Designing a minibinder for a Halobacteriales dihydrofolate reductase

The target is dihydrofolate reductase from Halobacteriales, an enzyme that reduces dihydrofolate to tetrahydrofolate. The site spans two helical stretches and neighboring loops, where leucines and prolines lie among arginines and lysines.

Target sequence: MNRERTMDLVIIAAVADNGVIGHNGELPWHYPQDLKHFRAETIGSPVIMGRKTFESIEKRLGQPLPERKNIVLTRNGVSSDQERVIEVGSIDEALEEAKNESKEQAYVIGGRSTYEEFLNRGIVDYLLITHIPRKYNGDTQWPGPDFSELDCIDCRNISEALVVSKYRINP

Starting binder, 77 residues: MKITAEEYLKQLKKYIKKNKKKFKKAKKKAKSNYANLLQVIKEFADDNGYSSTEVKNTLFDEYDEFQLVEFVLKNLQ

Backbone model:
């Protein structure tokens, strides 16, 4: 029971001042420091994502995220045991695959519906949020709690404009 | 003492443009944009007497895979 609770489940997201997290499957802003932050946090760890997020990554790179186990939540749930990619049909399967990597942390990297599903299950340990300091037009909103209601346990500048905050969400 | 990621990108830009025809062909054969990026880095390092591991590590200390893929694609147009 308790040995599998040593892996922290972290949502990592960038959220604009008005709550926008995306537009047409992409970020409406260009902050390279956030992408560098994302890589630095996630590299070597399992990453969990929805189908649309996976497709966006494949479109841009021509492959899955390198140097990370890519766990893709999909309705069909058919696992493909490629070295860096596995497709799963449920959050419980995603967690099992992440725990098999024997890492201290697993990251939920989007999109909106995947964030929402994980939050609704009450199993996320931390939110690692890049606060984008402007309002943006976008079709996709952050589905989670108001950050002002959360216990902020760490805050750092990753550039002059960008602050990353870590929030504990399980007491 | 050490070549910075910015200086490597400056040299890479010139190198890609000088070898544009070769790298357009290589891109068509590459498995992915990321694989193409890695091939460009390797050939750049070899032709300039650098360690390709050192060039790659220096670049990825400052840039992520999306930025570097975009950089290569932009300079092949």
């Amino acid at each position: 029971m308790n040995r599998e609770r040593t892996m922290d489940l972290v949502i990592i997201a960038a959220v604009a001042d008005n709550g926008v997290i995306g537009h047409n499957g992409e970020l409406p802003w260009h902050y390279p420091q956030d992408l560098k932050h994302f890589r630095a946090e996630t590299i070597g760890s399992p990453v969990i994502m929805g189908r649309k997020t996976f497709e966006s990554i494949e479109k841009r790179l021509g492959q899955p995220l390198p140097e990370r186990k890519n766990i893709v939540l999909t309705r069909n749930g058919v696992s493909s045991d490629q070295e860096r990619v596995i497709e799963v049909g449920s959050i419980d399967e995603a967690l099992e695959e992440a725990k098999n990597e024997s890492k201290e942390q697993a990251y939920v990297i989007g999109g909106r519906s995947t964030y929402e599903e994980f939050l609704n299950r009450g199993i996320v340990d931390y939110l690692l949020i890049t606060h984008i300091p402007r309002k943006y037009n976008g079709d996709t909103q952050w589905p989670g709690p108001d950050f002002s209601e959360l216990d902020c346990i760490d805050c750092r500048n990753i550039s002059e404009a960008l602050v990353v905050s870590k929030y504990r969400i399980n007491p | 003492m050490k070549i910075t990621a910015e200086e490597y990108l400056k040299q890479l830009k010139k190198y890609i443009k000088k070898n544009k025809k070769k790298f357009k062909k290589a891109k068509k054969k590459a498995k992915s944009n990321y694989a193409n990026l890695l091939q460009v880095i390797k050939e750049f390092a070899d032709d300039n007497g650098y360690s390709s591991t050192e060039v790659k590590n220096t670049l990825f200390d400052e840039y992520d895979e999306f930025q570097l893929v975009e950089f290569v694609l932009k300079n092949l147009q």

All structures and outcomes here come from comparing computed models, and none is measured. Each round mutates the incumbent, the best design so far, and mutated residues always belong to the binder.

1. Phe60, in binder helix 3, rests against the target's Arg39. Does Phe60→Leu leave affinity unchanged? No, predicted affinity rises sharply, and the variant becomes the incumbent. Leu60 keeps the contact and adds a backbone hydrogen bond to that arginine, which also gains a salt bridge with binder Asp61 and packing from binder Glu65. The binder's Phe66 now reaches target Leu35. The smaller side chain may let this whole stretch settle more closely.

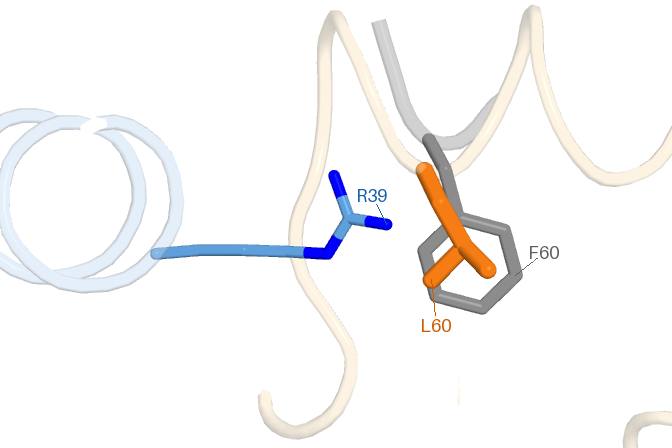
Phe60→Leu beside target Arg39, with the old side chain gray, the new one orange and target residues blue. Dashes in these pictures mark polar contacts in a single prediction; the text goes by what most predictions agree on, which may be fewer bonds.

2. Glu65, in binder helix 4, forms salt bridges with the target's Arg39 and Arg68 and lies against its Leu61 and Pro66. Which binds more strongly, Glu65→Gln or the incumbent? The incumbent, by a wide predicted margin. The variant cannot be placed reliably on the target. Glutamine is similar in size but neutral, so the charge between the two arginines probably matters.

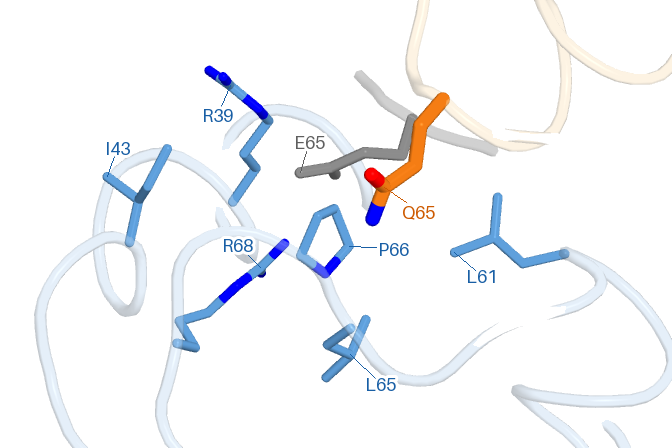
Glu65→Gln with target Arg39, Leu61, Pro66 and Arg68.

3. In binder helix 4, Phe66 nestles among the target's Leu35, Ile57, Arg60, Leu61 and Leu65, while Val69 grazes target Arg60 and Leu61. Would you keep Phe66→Leu/Val69→Lys or drop it? Drop it; predicted binding suffers badly. No dependable binding arrangement emerges. Losing the ring or putting a charge beside this hydrophobic patch could each be responsible.

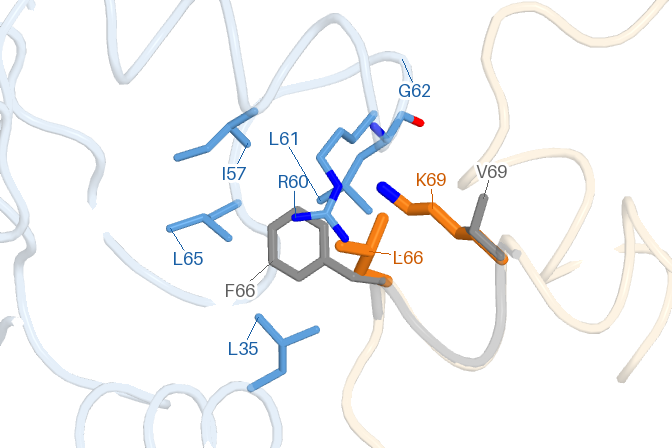
Phe66→Leu/Val69→Lys overlaid on the earlier pose, near target Leu35, Ile57, Arg60 and Leu61.

4. Lys56, in binder helix 3, just brushes target Glu67, and binder Val69 skims target Arg60 and Leu61. Does Lys56→Arg/Val69→Leu leave affinity intact? No, predicted affinity drops. Arg56 finds no lasting partner. Leu69 presses on target Leu61, which loses its backbone hydrogen bond with binder Asn33 and its packing with binder Glu65. The larger leucine may crowd these neighbors, though its effect is not isolated.

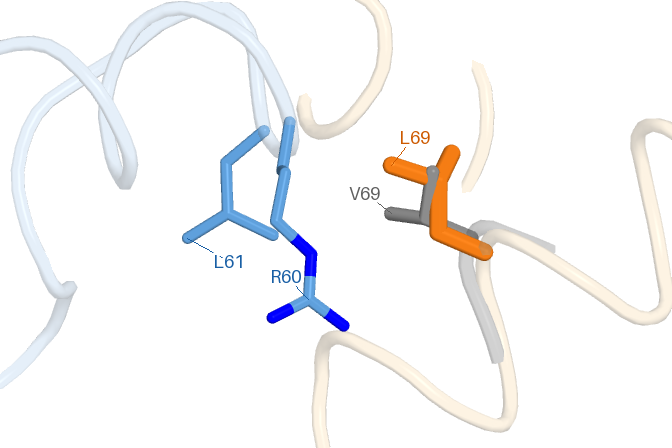
Val69→Leu with target Arg60 and Leu61.

5. Asp64, in the loop before binder helix 4, leans on the target's Leu35 and Arg39. How does Asp64→Gln rank against the incumbent? The incumbent is predicted to bind far more strongly. The variant's position on the target is uncertain. A short acidic side chain may suit both the nearby arginine and the start of a helix, which aspartate often stabilizes.

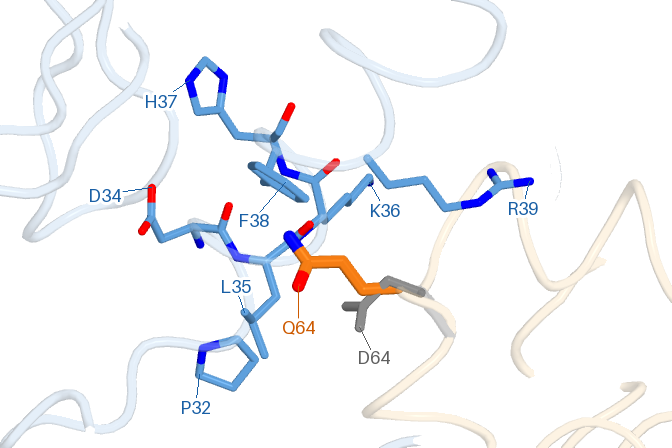
Asp64→Gln overlaid on the earlier pose, near target Leu35, Lys36 and Arg39.

6. Glu62, in binder helix 3, makes a salt bridge with target Lys36, and binder Phe66 covers the hydrophobic patch. Would you keep Glu62→His/Phe66→Val? Drop it; modelled binding is much weaker. There is no trustworthy complex to inspect. The pair removes a negative charge and much nonpolar surface, and either loss might account for the result.

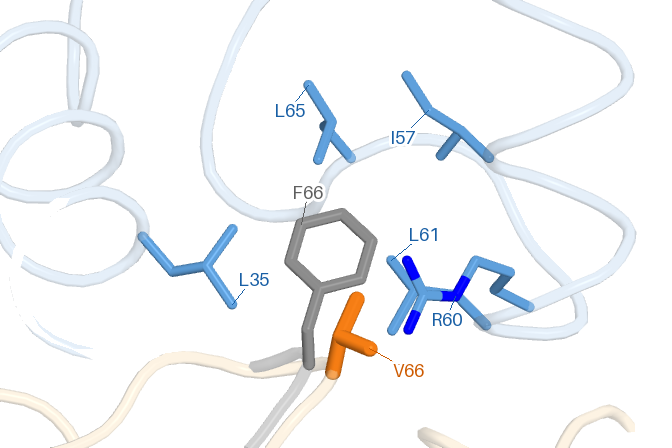
Phe66→Val with target Leu35, Ile57, Arg60, Leu61 and Leu65.

7. Tyr34, in binder helix 2, shares a backbone hydrogen bond with target Leu61 and rests on target Gln63 and Pro66. Binder Glu65 bridges target Arg39 and Arg68. Does Tyr34→Trp/Glu65→Met leave affinity intact? No, predicted affinity falls steeply. The variant finds no clear seat. Given round 2, losing the Glu65 charge is probably enough, so tryptophan's own effect remains unknown.

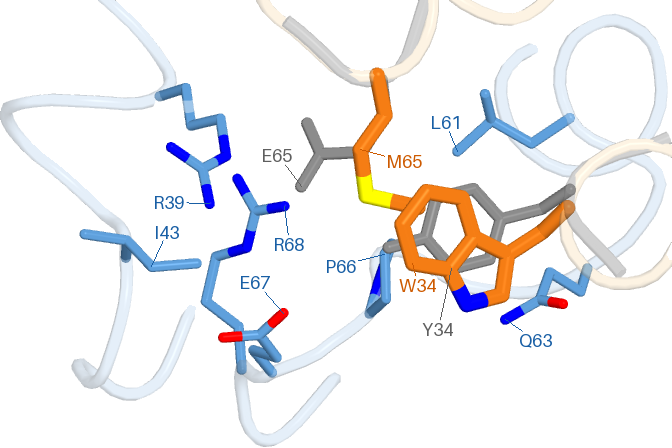
Tyr34→Trp/Glu65→Met overlaid on the earlier pose, near target Arg39, Gln63, Pro66 and Arg68.

8. Asn33, in binder helix 2, hydrogen-bonds backbone to backbone with target Leu61, and Asp61, in binder helix 3, pairs with target Arg39. Which binds more strongly, Asn33→Lys/Asp61→Glu or the incumbent? The variant appears stronger in the prediction and takes over. Lys33 retains the backbone bond, lies against target Leu61 and adds a hydrogen bond to the backbone of target Lys59. Binder Val69 also settles onto that leucine. Glu61 gives up the salt bridge, so the contacts point toward Lys33, but neither mutation is tested alone.

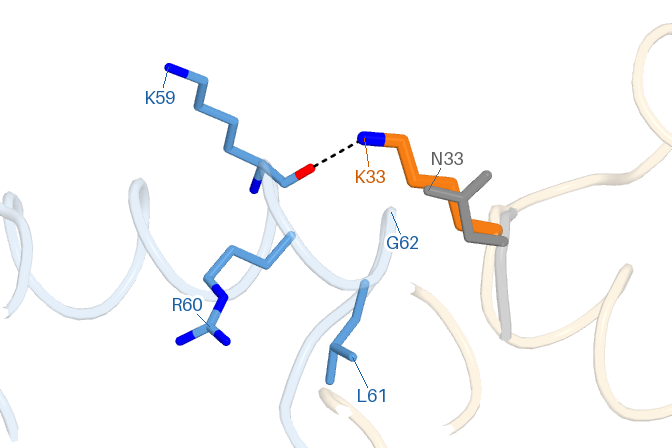
Asn33→Lys with target Lys59, Arg60, Leu61 and Gly62.

9. Ser32, in the loop before binder helix 2, touches target Gly62 and hydrogen-bonds to target Gln63, while binder Phe66 occupies the hydrophobic patch. Would you keep or drop Ser32→Pro/Phe66→Lys? Drop it; binding is expected to suffer greatly. The model offers no reliable placement. Proline removes a hydroxyl and constrains the backbone, and lysine brings charge among leucines, so both could contribute.

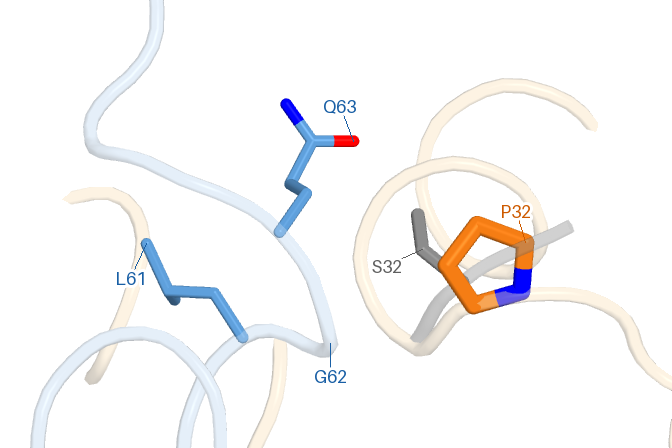
Ser32→Pro overlaid on the earlier pose, near target Leu61, Gly62 and Gln63.

10. Binder Glu61 only grazes target Lys36 and Arg39. Gln67, in binder helix 4, touches target Pro32 and hydrogen-bonds to its backbone. Does Glu61→Gln/Gln67→Trp leave affinity intact? Yes, predicted affinity is about the same, and the incumbent stays. Gln61 remains peripheral, Trp67 rests on the proline without the hydrogen bond, and binder Val69 eases off target Leu61. Both mutated positions seem tolerant, unless their effects cancel.

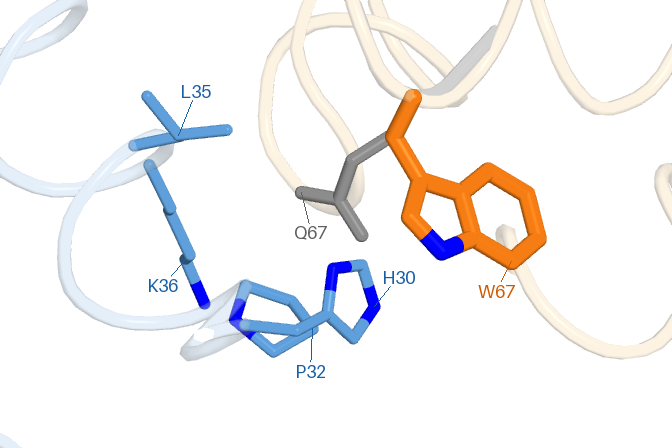
Gln67→Trp with target His30, Pro32, Leu35 and Lys36.

11. Glu7, in binder helix 1, has no regular contact with the target. Which binds more strongly, Glu7→Gln or the incumbent? Neither; their predicted binding looks equivalent, so the incumbent remains. Gln7 also lacks a partner, and is probably too distant to matter.

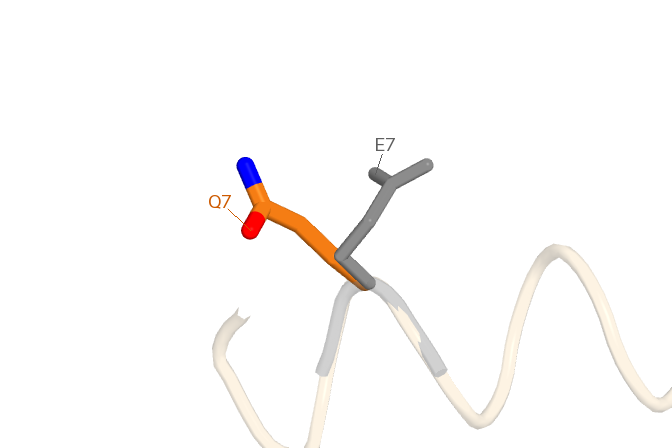
Glu7→Gln, with no target residue near enough to draw.

12. Binder Lys33 hydrogen-bonds to the target backbone at Lys59 and Leu61, and binder Leu60 engages target Arg39. Would you keep Lys33→Leu/Leu60→Lys? Drop it; computed binding is far weaker. How the variant would sit is unresolved. Leu33 cannot make side-chain hydrogen bonds, and Lys60 may repel the arginine, but these effects cannot be separated.

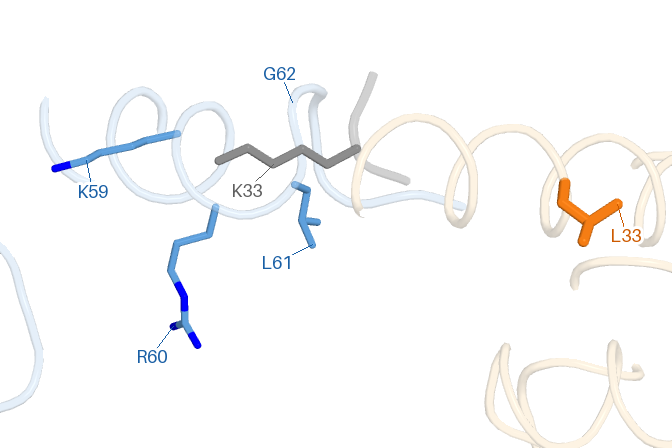
Lys33→Leu overlaid on the earlier pose, near target Lys59, Arg60 and Leu61.

13. Binder Leu60 meets target Arg39 through packing and a backbone hydrogen bond, while binder Glu61 brushes target Lys36 and Arg39. Does Leu60→Tyr/Glu61→Gln preserve affinity? No, predicted affinity drops sharply. Tyr60 still touches the arginine but loses the hydrogen bond. A new backbone hydrogen bond from Gln61 to target Lys36 and contact between binder Gln67 and target Leu35 do not compensate. Since Gln61 seems tolerated in round 10 and Phe60 also trails leucine, the aromatic ring is the likelier cause.

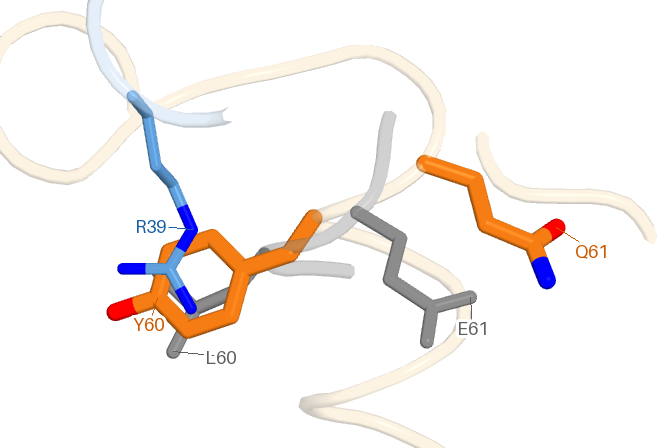
Leu60→Tyr/Glu61→Gln with target Arg39.

14. Binder Glu62 pairs with target Lys36, and binder Asp64 lies against target Leu35 and Arg39. How does Glu62→Gln/Asp64→Ser rank against the incumbent? The incumbent is predicted to bind more strongly. Gln62 trades the salt bridge for a hydrogen bond, and Ser64 keeps only the leucine contact. New salt bridges join binder Lys56 to target Glu67 and binder Glu70 to target Arg60, but apparently cannot offset removing two acids from beside a basic surface.

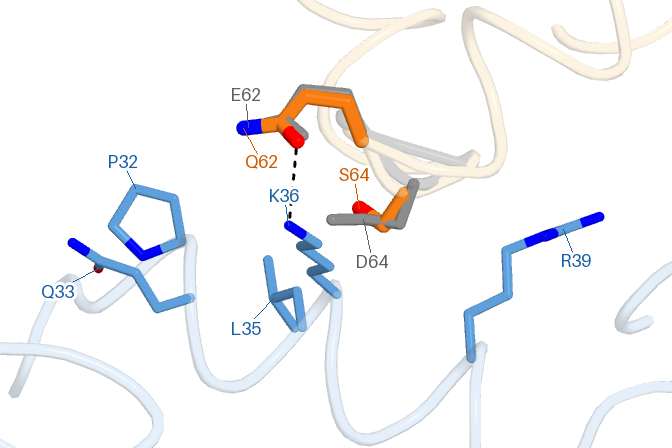
Glu62→Gln/Asp64→Ser with target Leu35, Lys36 and Arg39.

15. Lys13, in binder helix 1, has no stable target partner, while binder Gln67 touches target Pro32 and hydrogen-bonds to its backbone. Would you keep or drop Lys13→Glu/Gln67→Ser? Keep it; predicted binding improves, making this the incumbent. Glu13 makes no lasting contact, and Ser67 only skims target Pro32 and Leu35, so the contacts do not explain the gain.

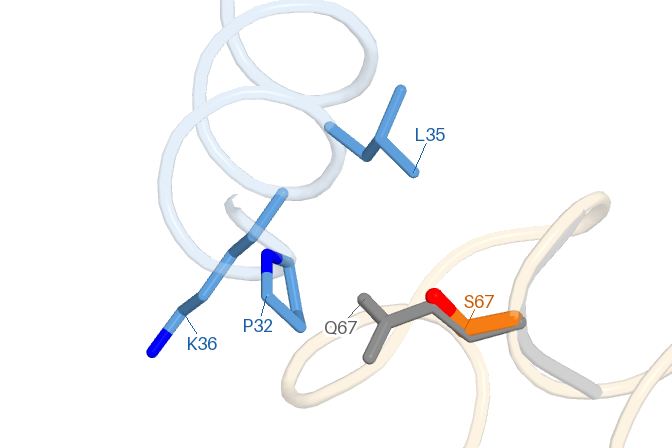
Gln67→Ser with target Pro32, Leu35 and Lys36.

16. Binder Glu62 holds its salt bridge with target Lys36, and binder Val69 rests on target Leu61. Does Glu62→Arg/Val69→Ile leave affinity intact? No, predicted affinity is much lower. Arg62 hardly meets the lysine. Ile69 maintains contact with target Leu61, but binder Glu65 loses it, as in round 4. Charge repulsion at binder position 62 is plausible, and crowding at 69 may add to it.

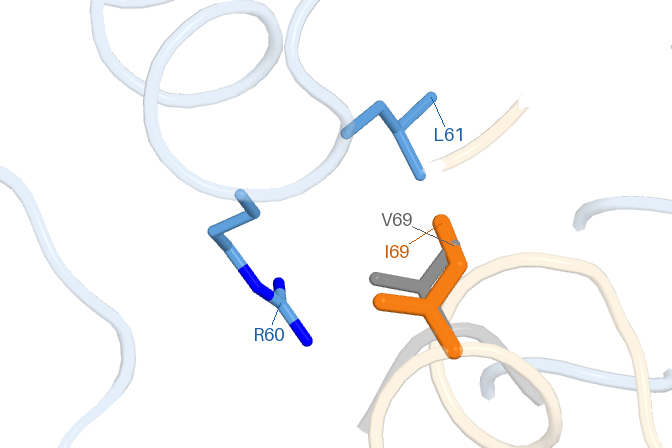
Val69→Ile with target Arg60 and Leu61.

The best design overall comes from round 15 and carries Lys13→Glu/Asn33→Lys/Phe60→Leu/Asp61→Glu/Gln67→Ser. It is predicted to bind far better than the starting binder, with a confidently modelled interface.

Final sequence: MKITAEEYLKQLEKYIKKNKKKFKKAKKKAKSKYANLLQVIKEFADDNGYSSTEVKNTLLEEYDEFSLVEFVLKNLQ

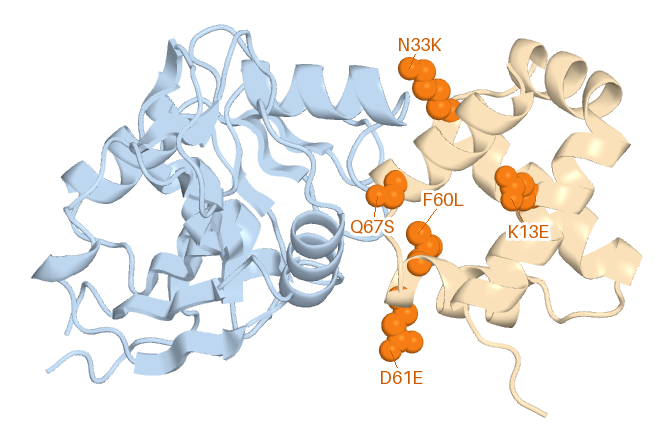
The final complex, with the target pale blue, the binder pale orange and side chains that differ from the start as orange spheres.

The predictions favor a hydrophobic anchor bordered by acids. Binder Phe66 covers the patch around target Leu35, Ile57, Leu61 and Leu65, and every variant replacing it fares much worse, though always with a second mutation. Single mutations support keeping binder Glu65, between target Arg39 and Arg68, and binder Asp64, beside target Leu35 and Arg39. Paired mutations suggest keeping binder Glu62 opposite target Lys36.

Around this core, the models prefer leucine at binder position 60 and retain the binder's Ser32, Lys33 and Tyr34, which hydrogen-bond along the target from Lys59 to Gln63. Binder positions 7, 61 and 67 appear more open to change. The predictions argue against neutralizing or reversing the three interface acids and against an aromatic ring at binder position 60. Less certainly, they also discourage lysine at binder position 60 or 66, a smaller side chain at 66, and anything larger than valine at 69.